# Reading a minibinder interface on RelE

The starting binder covered a strand near the target's N-terminus and the helical face beside it, a surface of aromatic and aliphatic side chains edged with basic ones. The target was the addiction module toxin RelE from Bifidobacteriaceae, and the binder was a 76-residue minibinder.

Target sequence: MPKPPFYSPIYLRDVKKYKQKHYDIEQVINIVRLICNGADSRELATYRDHILKGSYKGVHELHVSADVLLLYQVKEDCIIFLRLGSHDDLF

Starting binder: SIEEEVEKIKTLNTSSLRELLEALEDVSEDYIRLYVRPKKGDGEEYDEENAVYPKHAQKQINFFIKVIEKLLKERQ

The predicted pose of the binder on its target:
């Protein structure tokens, strides 16, 4: 079942920075669509999607590319997009 | 929740608040496309007449803009 996105304001700032570095925003948009349309772990395996542990309980880490991560949460009613950026920027 | 996001915004320093405000004010076609709906029917593109999320997303963005503007004014 598809779920609507909720974009953290922090995520939207990350997206602006991502575009300013001339990265391919279309790839991010396509991945967001996959997640919101209910892609399972097999469909997201290409992006090495996995759930973080510890202080990031329930947060998914997905590799948009070798250097770029997408952090998001799956909620009952929506998908919350939290961050977009390099490992060093996010952690 | 909206409340959680407000609390995160309050922790930002002044320069980060200005950067965030600029990003939210610079809403573009790319930001609108990030508010994804499933296609209506087989293969149809996004149906603007029945779209709910772009309008609600814009209201949420406007709310956060006002929050940030208030914080920046208070820190002057």
């Amino acid at each position: 079942m598809p779920k609507p996105p909720f974009y953290s304001p922090i995520y939207l700032r990350d997206v602006k920075k991502y575009k300013q570095k001339h990265y391919d925003i279309e790839q991010v948009i396509n991945i967001v669509r996959l997640i919101c349309n209910g892609a399972d772990s097999r469909e997201l395996a290409t992006y090495r999607d996995h759930i973080l542990k510890g202080s990031y309980k329930g947060v998914h880490e997905l590799h948009v590319s070798a250097d770029v991560l997408l952090l998001y949460q799956v909620k009952e009613d929506c998908i919350i997009f939290l961050r977009l950026g390099s490992h060093d920027d996010l952690f | 929740s909206i409340e959680e996001e407000v609390e995160k915004i309050k922790t930002l320093n002044t320069s980060s608040l200005r950067e965030l405000l600029e990003a939210l004010e610079d809403v573009s076609e790319d930001y609108i496309r990030l508010y994804v709906r499933p296609k209506k029917g087989d293969g149809e593109e996004y149906d603007e007449e029945n779209a709910v999320y772009p309008k609600h997303a814009q209201k949420q963005i406007n709310f956060f803009i006002k929050v940030i503007e208030k914080l920046l004014k208070e820190r002057q």

All structures and outcomes here were computed, and none was checked by experiment. Every edit was made to the binder's template, meaning the best design so far, initially the starting sequence.

## Trial 1

The first edits were p.Ala23Gly, p.Asp26Glu and p.Asp30Glu. Ala23 had rested against target Arg13, Asp26 had grazed target Lys16, and Asp30 had formed a salt bridge with target Lys19. Predicted affinity was lower. No reliable pose emerged, though glycine may have destabilized helix 2.

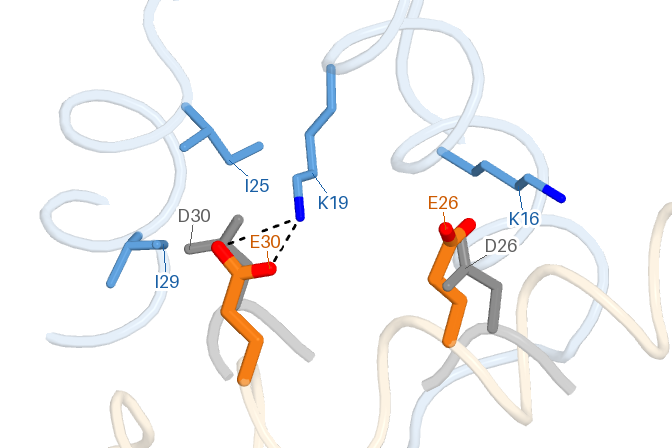
Edits p.Asp26Glu and p.Asp30Glu near target Lys16 and Lys19, with old side chains gray, new ones orange and target residues blue. Each close-up shows one of several predicted models, with close polar atoms joined by dashes; the discussion ignores those that don't recur across predictions.

## Trial 2

Next came p.Ala23Tyr, p.Ser28Gln and p.Arg33Phe. Ala23 had met target Arg13, Ser28 had no regular partner, and binder Arg33 had brushed target Ile29 and Arg33. Predicted affinity fell sharply. The model could not place this binder confidently, so crowding by the new rings was only a guess.

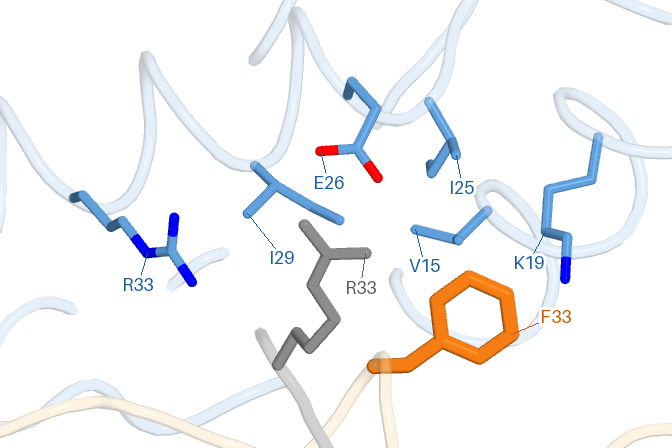
Edit p.Arg33Phe, overlaid on the earlier pose, near target Ile29 and Arg33.

## Trial 3

In helix 3, p.Asn50Phe, p.Tyr53Phe and p.Pro54Asn came together. Only Tyr53 had made steady contact, with target Pro4. Predicted affinity was higher, and this became the template.

Phe50 lay against target Arg33, Cys36 and Asn37, Phe53 spread along target Pro2 through Pro5, and Asn54 grazed target Tyr7. Binder Asp47 also gained a salt bridge to target Arg33. Wider nonpolar contact or the removal of a helix proline could have helped, but no edit was isolated.

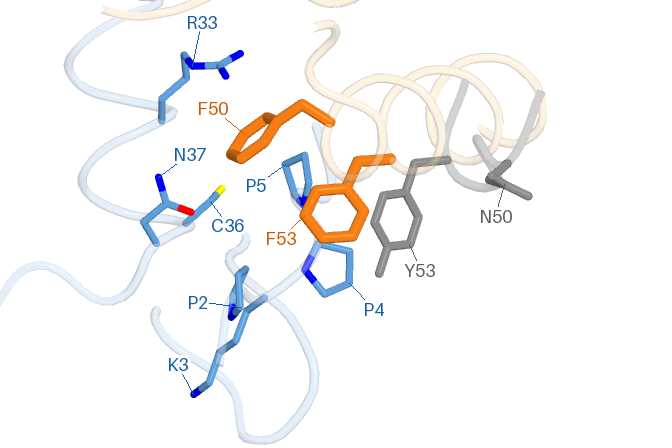
Edits p.Tyr53Phe and p.Asn50Phe with target Pro2 through Pro5, Arg33, Cys36 and Asn37.

## Trial 4

On its own, p.Tyr35Ser replaced a ring that had leaned on target Ile29. Predicted affinity rose, and the edit was kept. Ser35 only skimmed target Ile29 and Arg33, and some contacts elsewhere disappeared. The contacts did not explain the gain, although a smaller residue may have eased crowding.

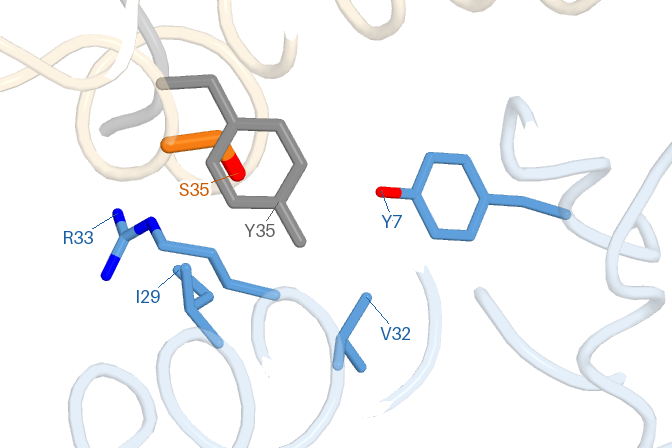
Edit p.Tyr35Ser near target Tyr7, Ile29 and Arg33.

## Trial 5

Here p.Ser28Ala accompanied two reversions, p.Ser35Tyr and p.Phe53Tyr. Ser28 had been free of the target, Ser35 had skimmed its Ile29 and Arg33, and Phe53 had covered its Pro2 through Pro5. The result was lower predicted affinity.

Tyr35 hydrogen-bonded to the backbone of target Ile29, while Tyr53 lost target Pro2. As in trial 4, more contact at position 35 did not mean a better design.

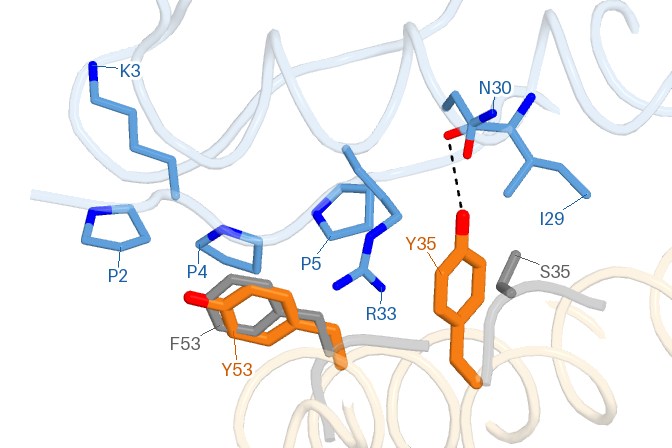
Edits p.Phe53Tyr and p.Ser35Tyr with target Pro2 through Pro5, Ile29 and Arg33.

## Trial 6

This trial paired p.Phe50Gln with p.Asn54Tyr. In the template, Phe50 had sat against target Val32 and Arg33, and Asn54 had hydrogen-bonded to target Tyr7. Predicted affinity dropped. Gln50 merely brushed target Asn37 and Tyr54 found no partner, so either lost interaction could have mattered.

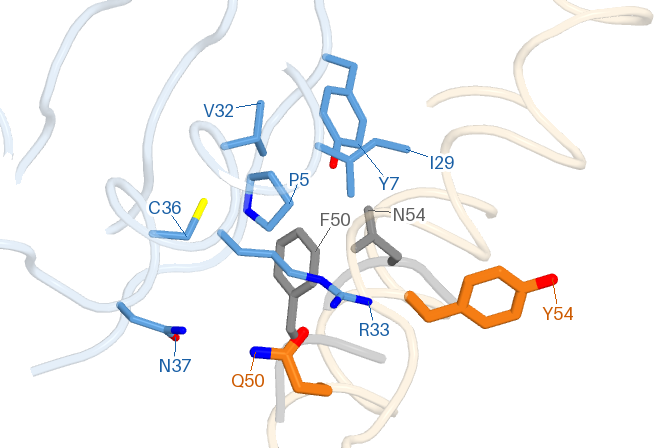
Edits p.Phe50Gln and p.Asn54Tyr near target Tyr7, Val32, Arg33 and Asn37.

## Trial 7

The edits p.Phe53Tyr and p.Asn54Leu altered the ring covering target Pro2 through Pro5 and the amide bonded to target Tyr7. Predicted affinity was much lower.

Tyr53 kept its contacts, reached target Cys36 and hydrogen-bonded to target Asn37, but Leu54 made no steady contact. With trial 6, this suggested that a small polar residue suited position 54.

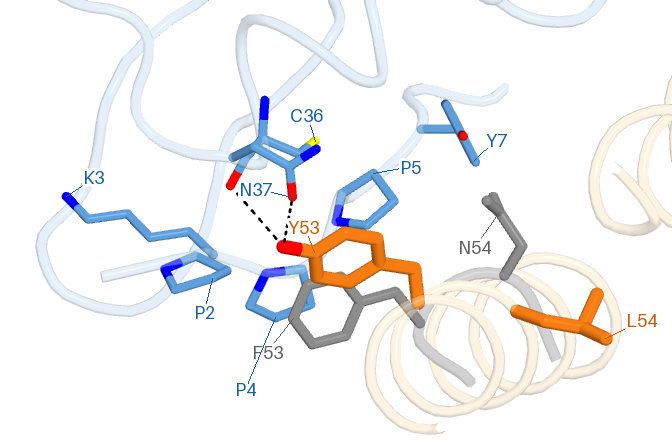
Edits p.Phe53Tyr and p.Asn54Leu with target Pro2 through Pro5, Tyr7, Cys36 and Asn37.

## Trial 8

Two residues without lasting target contact were changed by p.Val36Leu and p.Lys39Trp. The pair gave higher predicted affinity and was carried forward.

Leu36 reached target Pro5, and Trp39 grazed target Arg33. Binder Ile32 and Ser35 engaged target Tyr7, the latter by a hydrogen bond, though binder Asp30 lost its salt bridge. Closer contact with the target's strand plausibly outweighed that loss.

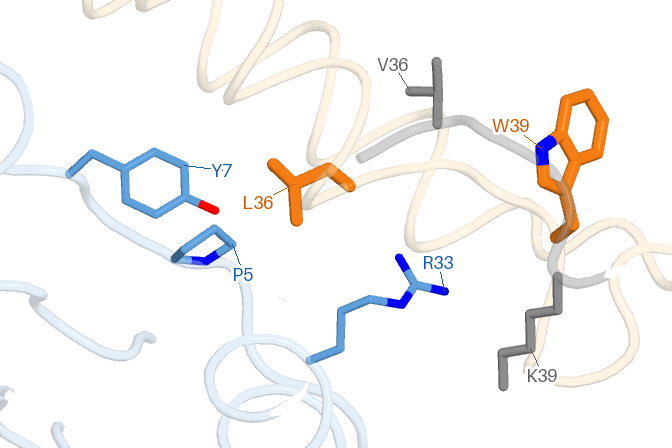
Edits p.Val36Leu and p.Lys39Trp, with the old binder overlaid on the new pose, near target Pro5, Tyr7 and Arg33.

## Trial 9

This variant combined p.Tyr31Phe, p.Lys55Phe and p.Phe64Trp. Tyr31 had nestled among target Tyr7, Leu12, Val15, Ile25 and Ile29 and hydrogen-bonded to target Tyr11. Lys55 had no partner, and Phe64 had met target Phe6 and Pro9. A large fall in predicted affinity followed.

Phe31 lost the hydrogen bond along with target Tyr7 and Leu12, Phe55 made no contact, and Trp64 kept the old partners. The missing hydroxyl was one plausible cause.

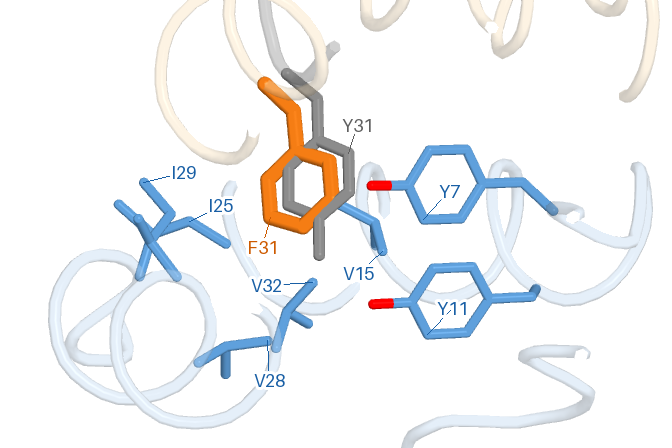
Edit p.Tyr31Phe among target Tyr7, Tyr11, Val15, Ile25 and Ile29.

## Trial 10

The edits were p.Trp39Lys, p.Phe53Tyr and p.Lys66Ser. Trp39 had grazed target Arg33, Phe53 had covered target Pro2 through Pro5, and Lys66 had no partner. Predicted affinity came out lower.

Neither Lys39 nor Ser66 held the target, and Tyr53 lost target Pro2. Tyrosine at 53 had again accompanied a loss, though never as the sole edit.

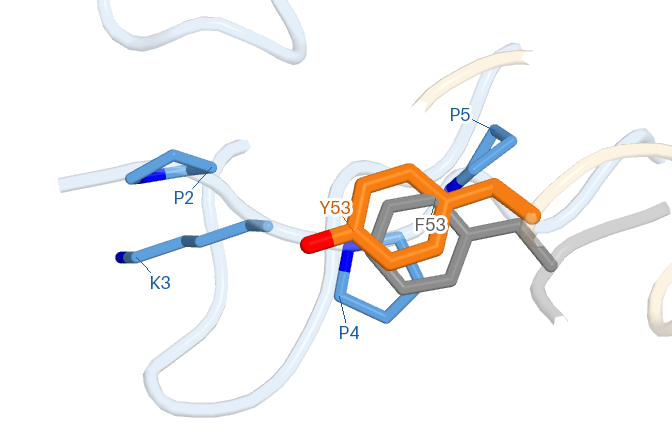
Edit p.Phe53Tyr beside target Pro2 through Pro5.

## Trial 11

The single edit p.Leu36Ile reshaped a side chain touching target Pro5. It lowered predicted affinity. Ile36 still reached that proline, so the contacts offered little explanation. Isoleucine, like the original valine, branches near the backbone and may have suited the helix less well.

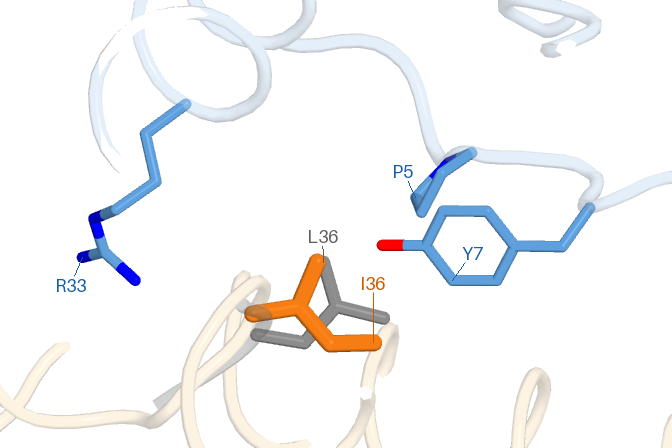
Edit p.Leu36Ile near target Pro5, Tyr7 and Arg33.

## Trial 12

Next, p.Lys40Arg was paired with p.Phe64Trp. Lys40 had brushed target Arg33, and Phe64 had met target Phe6 and Pro9. Predicted affinity was far lower.

Arg40 made no steady contact, while Trp64 added a hydrogen bond to the backbone of target Tyr7. The pose shifted, and binder Tyr31 lost target Tyr7 and Tyr11. These changes did not identify which edit was responsible.

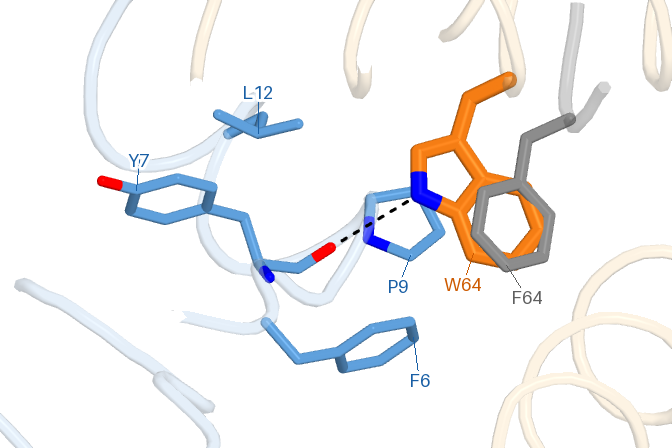
Edit p.Phe64Trp with target Phe6, Tyr7, Pro9 and Leu12.

## Trial 13

Here p.Asn13Ser, at a loop position without target contact, joined p.Phe64Trp, at the ring facing target Phe6 and Pro9. Predicted affinity declined. Trp64 again bonded to the backbone of target Tyr7, and Ser13 touched nothing on the target. The interface gave no clear reason, leaving an effect on the loop possible.

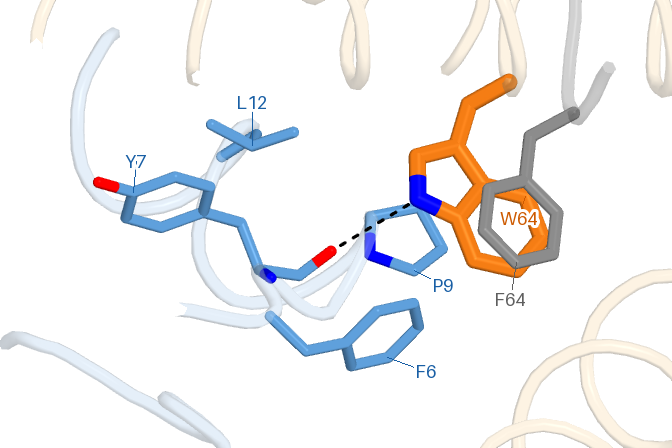
Edit p.Phe64Trp beside target Phe6, Tyr7 and Pro9.

## Trial 14

The edits were p.Ser1Asn, p.Ser35Asn and p.Trp39Tyr. Ser1 had skimmed target Phe6 and Trp39 target Arg33, while Ser35 had touched target Ile29 and hydrogen-bonded to target Tyr7 and Arg33. This set had lower predicted affinity.

Asn1 stayed peripheral, and Tyr39 made a backbone hydrogen bond with target Arg33. Asn35 kept only target Ile29, again hinting that serine fitted best there.

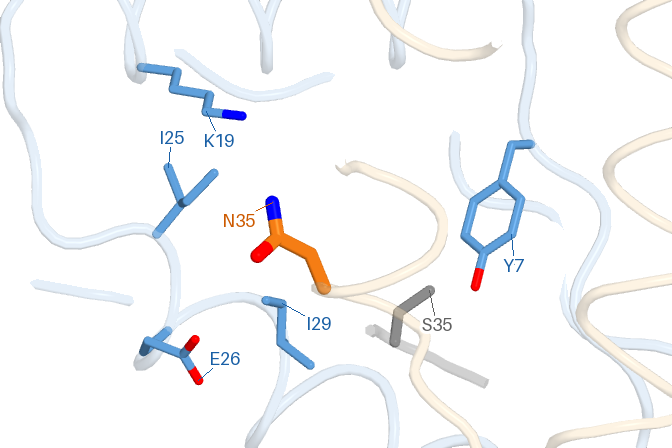
Edit p.Ser35Asn near target Tyr7 and Ile29.

## Trial 15

In helix 2, p.Ala23Gln and p.Leu34Tyr enlarged an alanine against target Arg13 and Lys16 and a leucine against target Ile29. Predicted affinity dropped steeply.

Gln23 kept the same partners, and Tyr34 added a hydrogen bond to target Glu26. The contacts did not account for the loss, although the larger residues may have fitted poorly.

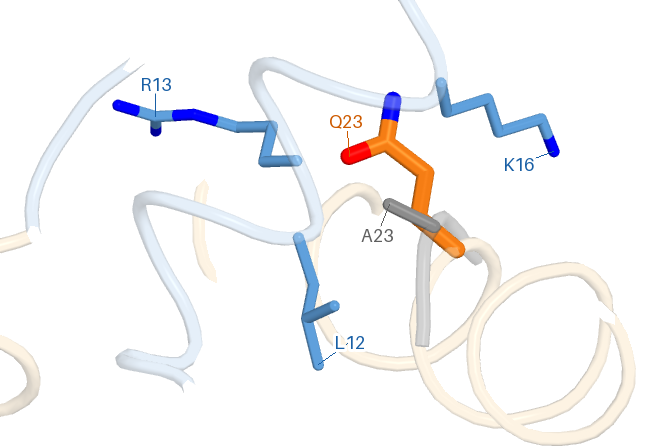
Edit p.Ala23Gln with target Leu12, Arg13 and Lys16.

## Trial 16

This trial combined p.Lys55Phe and p.Phe64Trp. Lys55 had no target partner, and Phe64 had met target Phe6 and Pro9. Predicted affinity was higher, making this the new template.

Trp64 kept both partners and bonded to the backbone of target Tyr7, while Phe55 made no contact. The pose shifted, giving binder Asp26 a salt bridge to target Lys19. Since Trp64 had also appeared in losing variants, its value seemed to depend on the accompanying edits.

Trial 9 differed only by p.Tyr31Phe, which tied that loss to the hydroxyl's removal. Yet binder Tyr31 no longer bonded to target Tyr11 here, so that bond alone could not explain it.

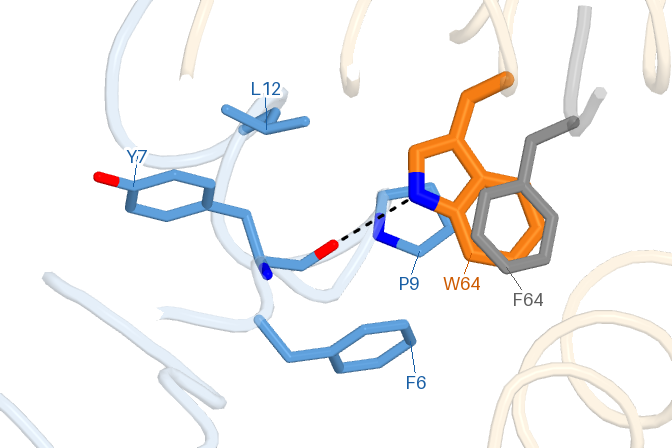
Edit p.Phe64Trp against target Phe6, Tyr7, Pro9 and Leu12.

## Trial 17

The lone edit p.Glu49Ser replaced a residue that had formed a salt bridge with target Arg33 and a hydrogen bond with target Asn37. Predicted affinity was much lower.

Ser49 only grazed target Asn37, the pose moved, and binder Asp47 also lost its bridge to target Arg33. The long acidic side chain had probably anchored this edge.

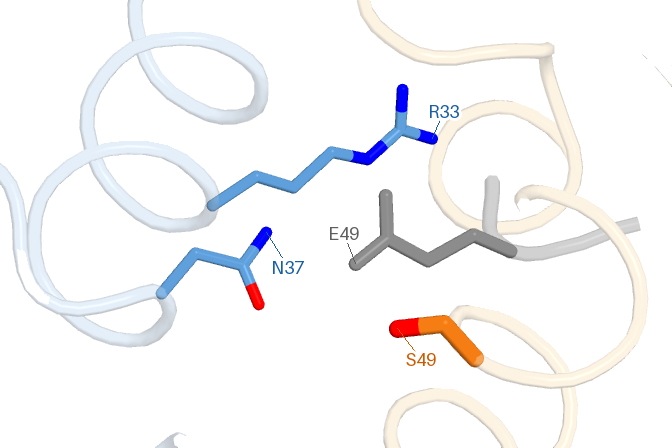
Edit p.Glu49Ser near target Arg33 and Asn37.

## Trial 18

With p.Trp64Tyr, the edited residue was the one touching target Phe6 and Pro9 and bonding to the backbone of target Tyr7. Predicted affinity went down. Tyr64 preserved the bond and the proline contact but traded target Phe6 for Leu12, suggesting that the broader indole covered this patch better.

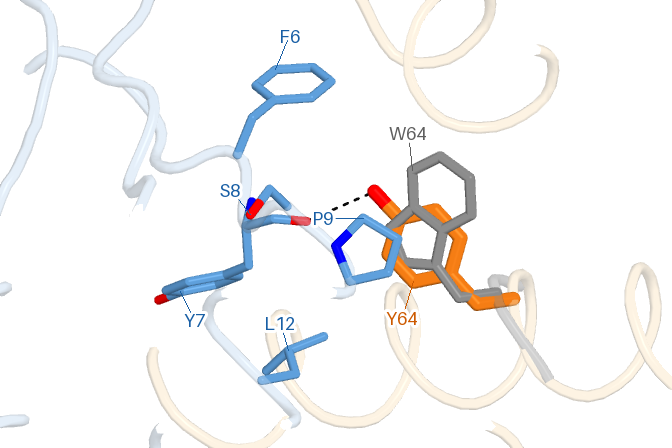
Edit p.Trp64Tyr with target Phe6, Tyr7, Pro9 and Leu12.

## Trial 19

This variant carried p.Ile2Val, p.Gly43Glu and p.Glu49Ser. Ile2 had touched target Phe6, Gly43 had no partner, and Glu49 had held target Arg33 and Asn37. Predicted affinity fell a long way.

Val2 retained its contact, while Glu43 and Ser49 made none. Given trial 17, losing Glu49 was the likeliest cause.

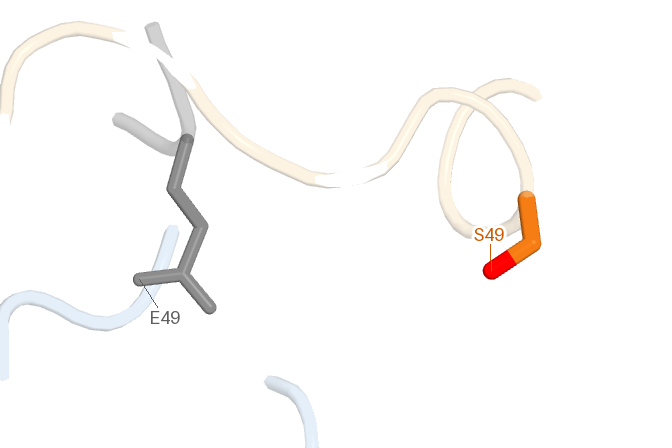
Edit p.Glu49Ser, with the old binder overlaid on the new pose and no target residue near enough to draw.

## The best design

The trial 16 design finished best, with a confidently modelled interface and far higher predicted affinity than the start. It carried p.Tyr35Ser, p.Val36Leu, p.Lys39Trp, p.Asn50Phe, p.Tyr53Phe, p.Pro54Asn, p.Lys55Phe and p.Phe64Trp.

Final binder: SIEEEVEKIKTLNTSSLRELLEALEDVSEDYIRLSLRPWKGDGEEYDEEFAVFNFHAQKQINFWIKVIEKLLKERQ

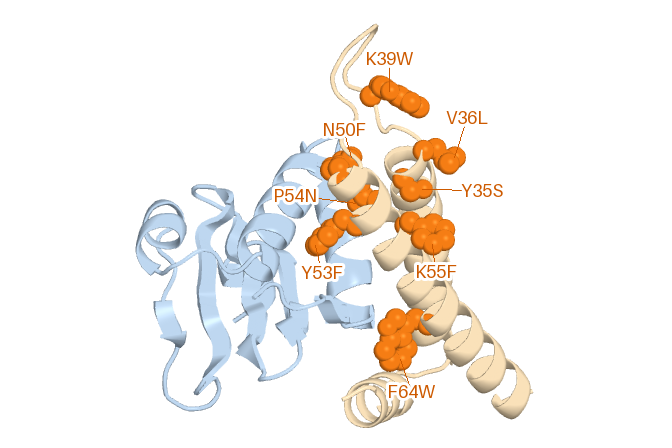
The final complex, with the target pale blue, the binder pale orange and side chains that differ from the start as orange spheres.

## What this target wanted

The predictions favored nonpolar cover for the target's strand and adjoining helices. Binder Trp64 lay over target Phe6 and Pro9, Phe53 over target Pro5, Val32 and Cys36, and Phe50 and Tyr31 against target Ile29. Binder Gln60 and Trp64 also hydrogen-bonded to the strand's backbone.

The basic rim was matched by acids, with binder Asp26 and Asp30 facing target Lys19, and binder Asp47 and especially Glu49 facing target Arg33.

Direct comparisons supported binder Tyr31, Ser35, Leu36, Glu49 and, alongside Phe55, Trp64. Support for Ala23, Leu34, Phe50, Phe53 and Asn54 came only from combined edits. The predictions argued against removing the acid at 49 or the hydroxyl at 31, against tyrosine at 35 and, more tentatively, against extra bulk at 23, 34 or 54. An added hydrogen bond was often not enough to raise predicted affinity.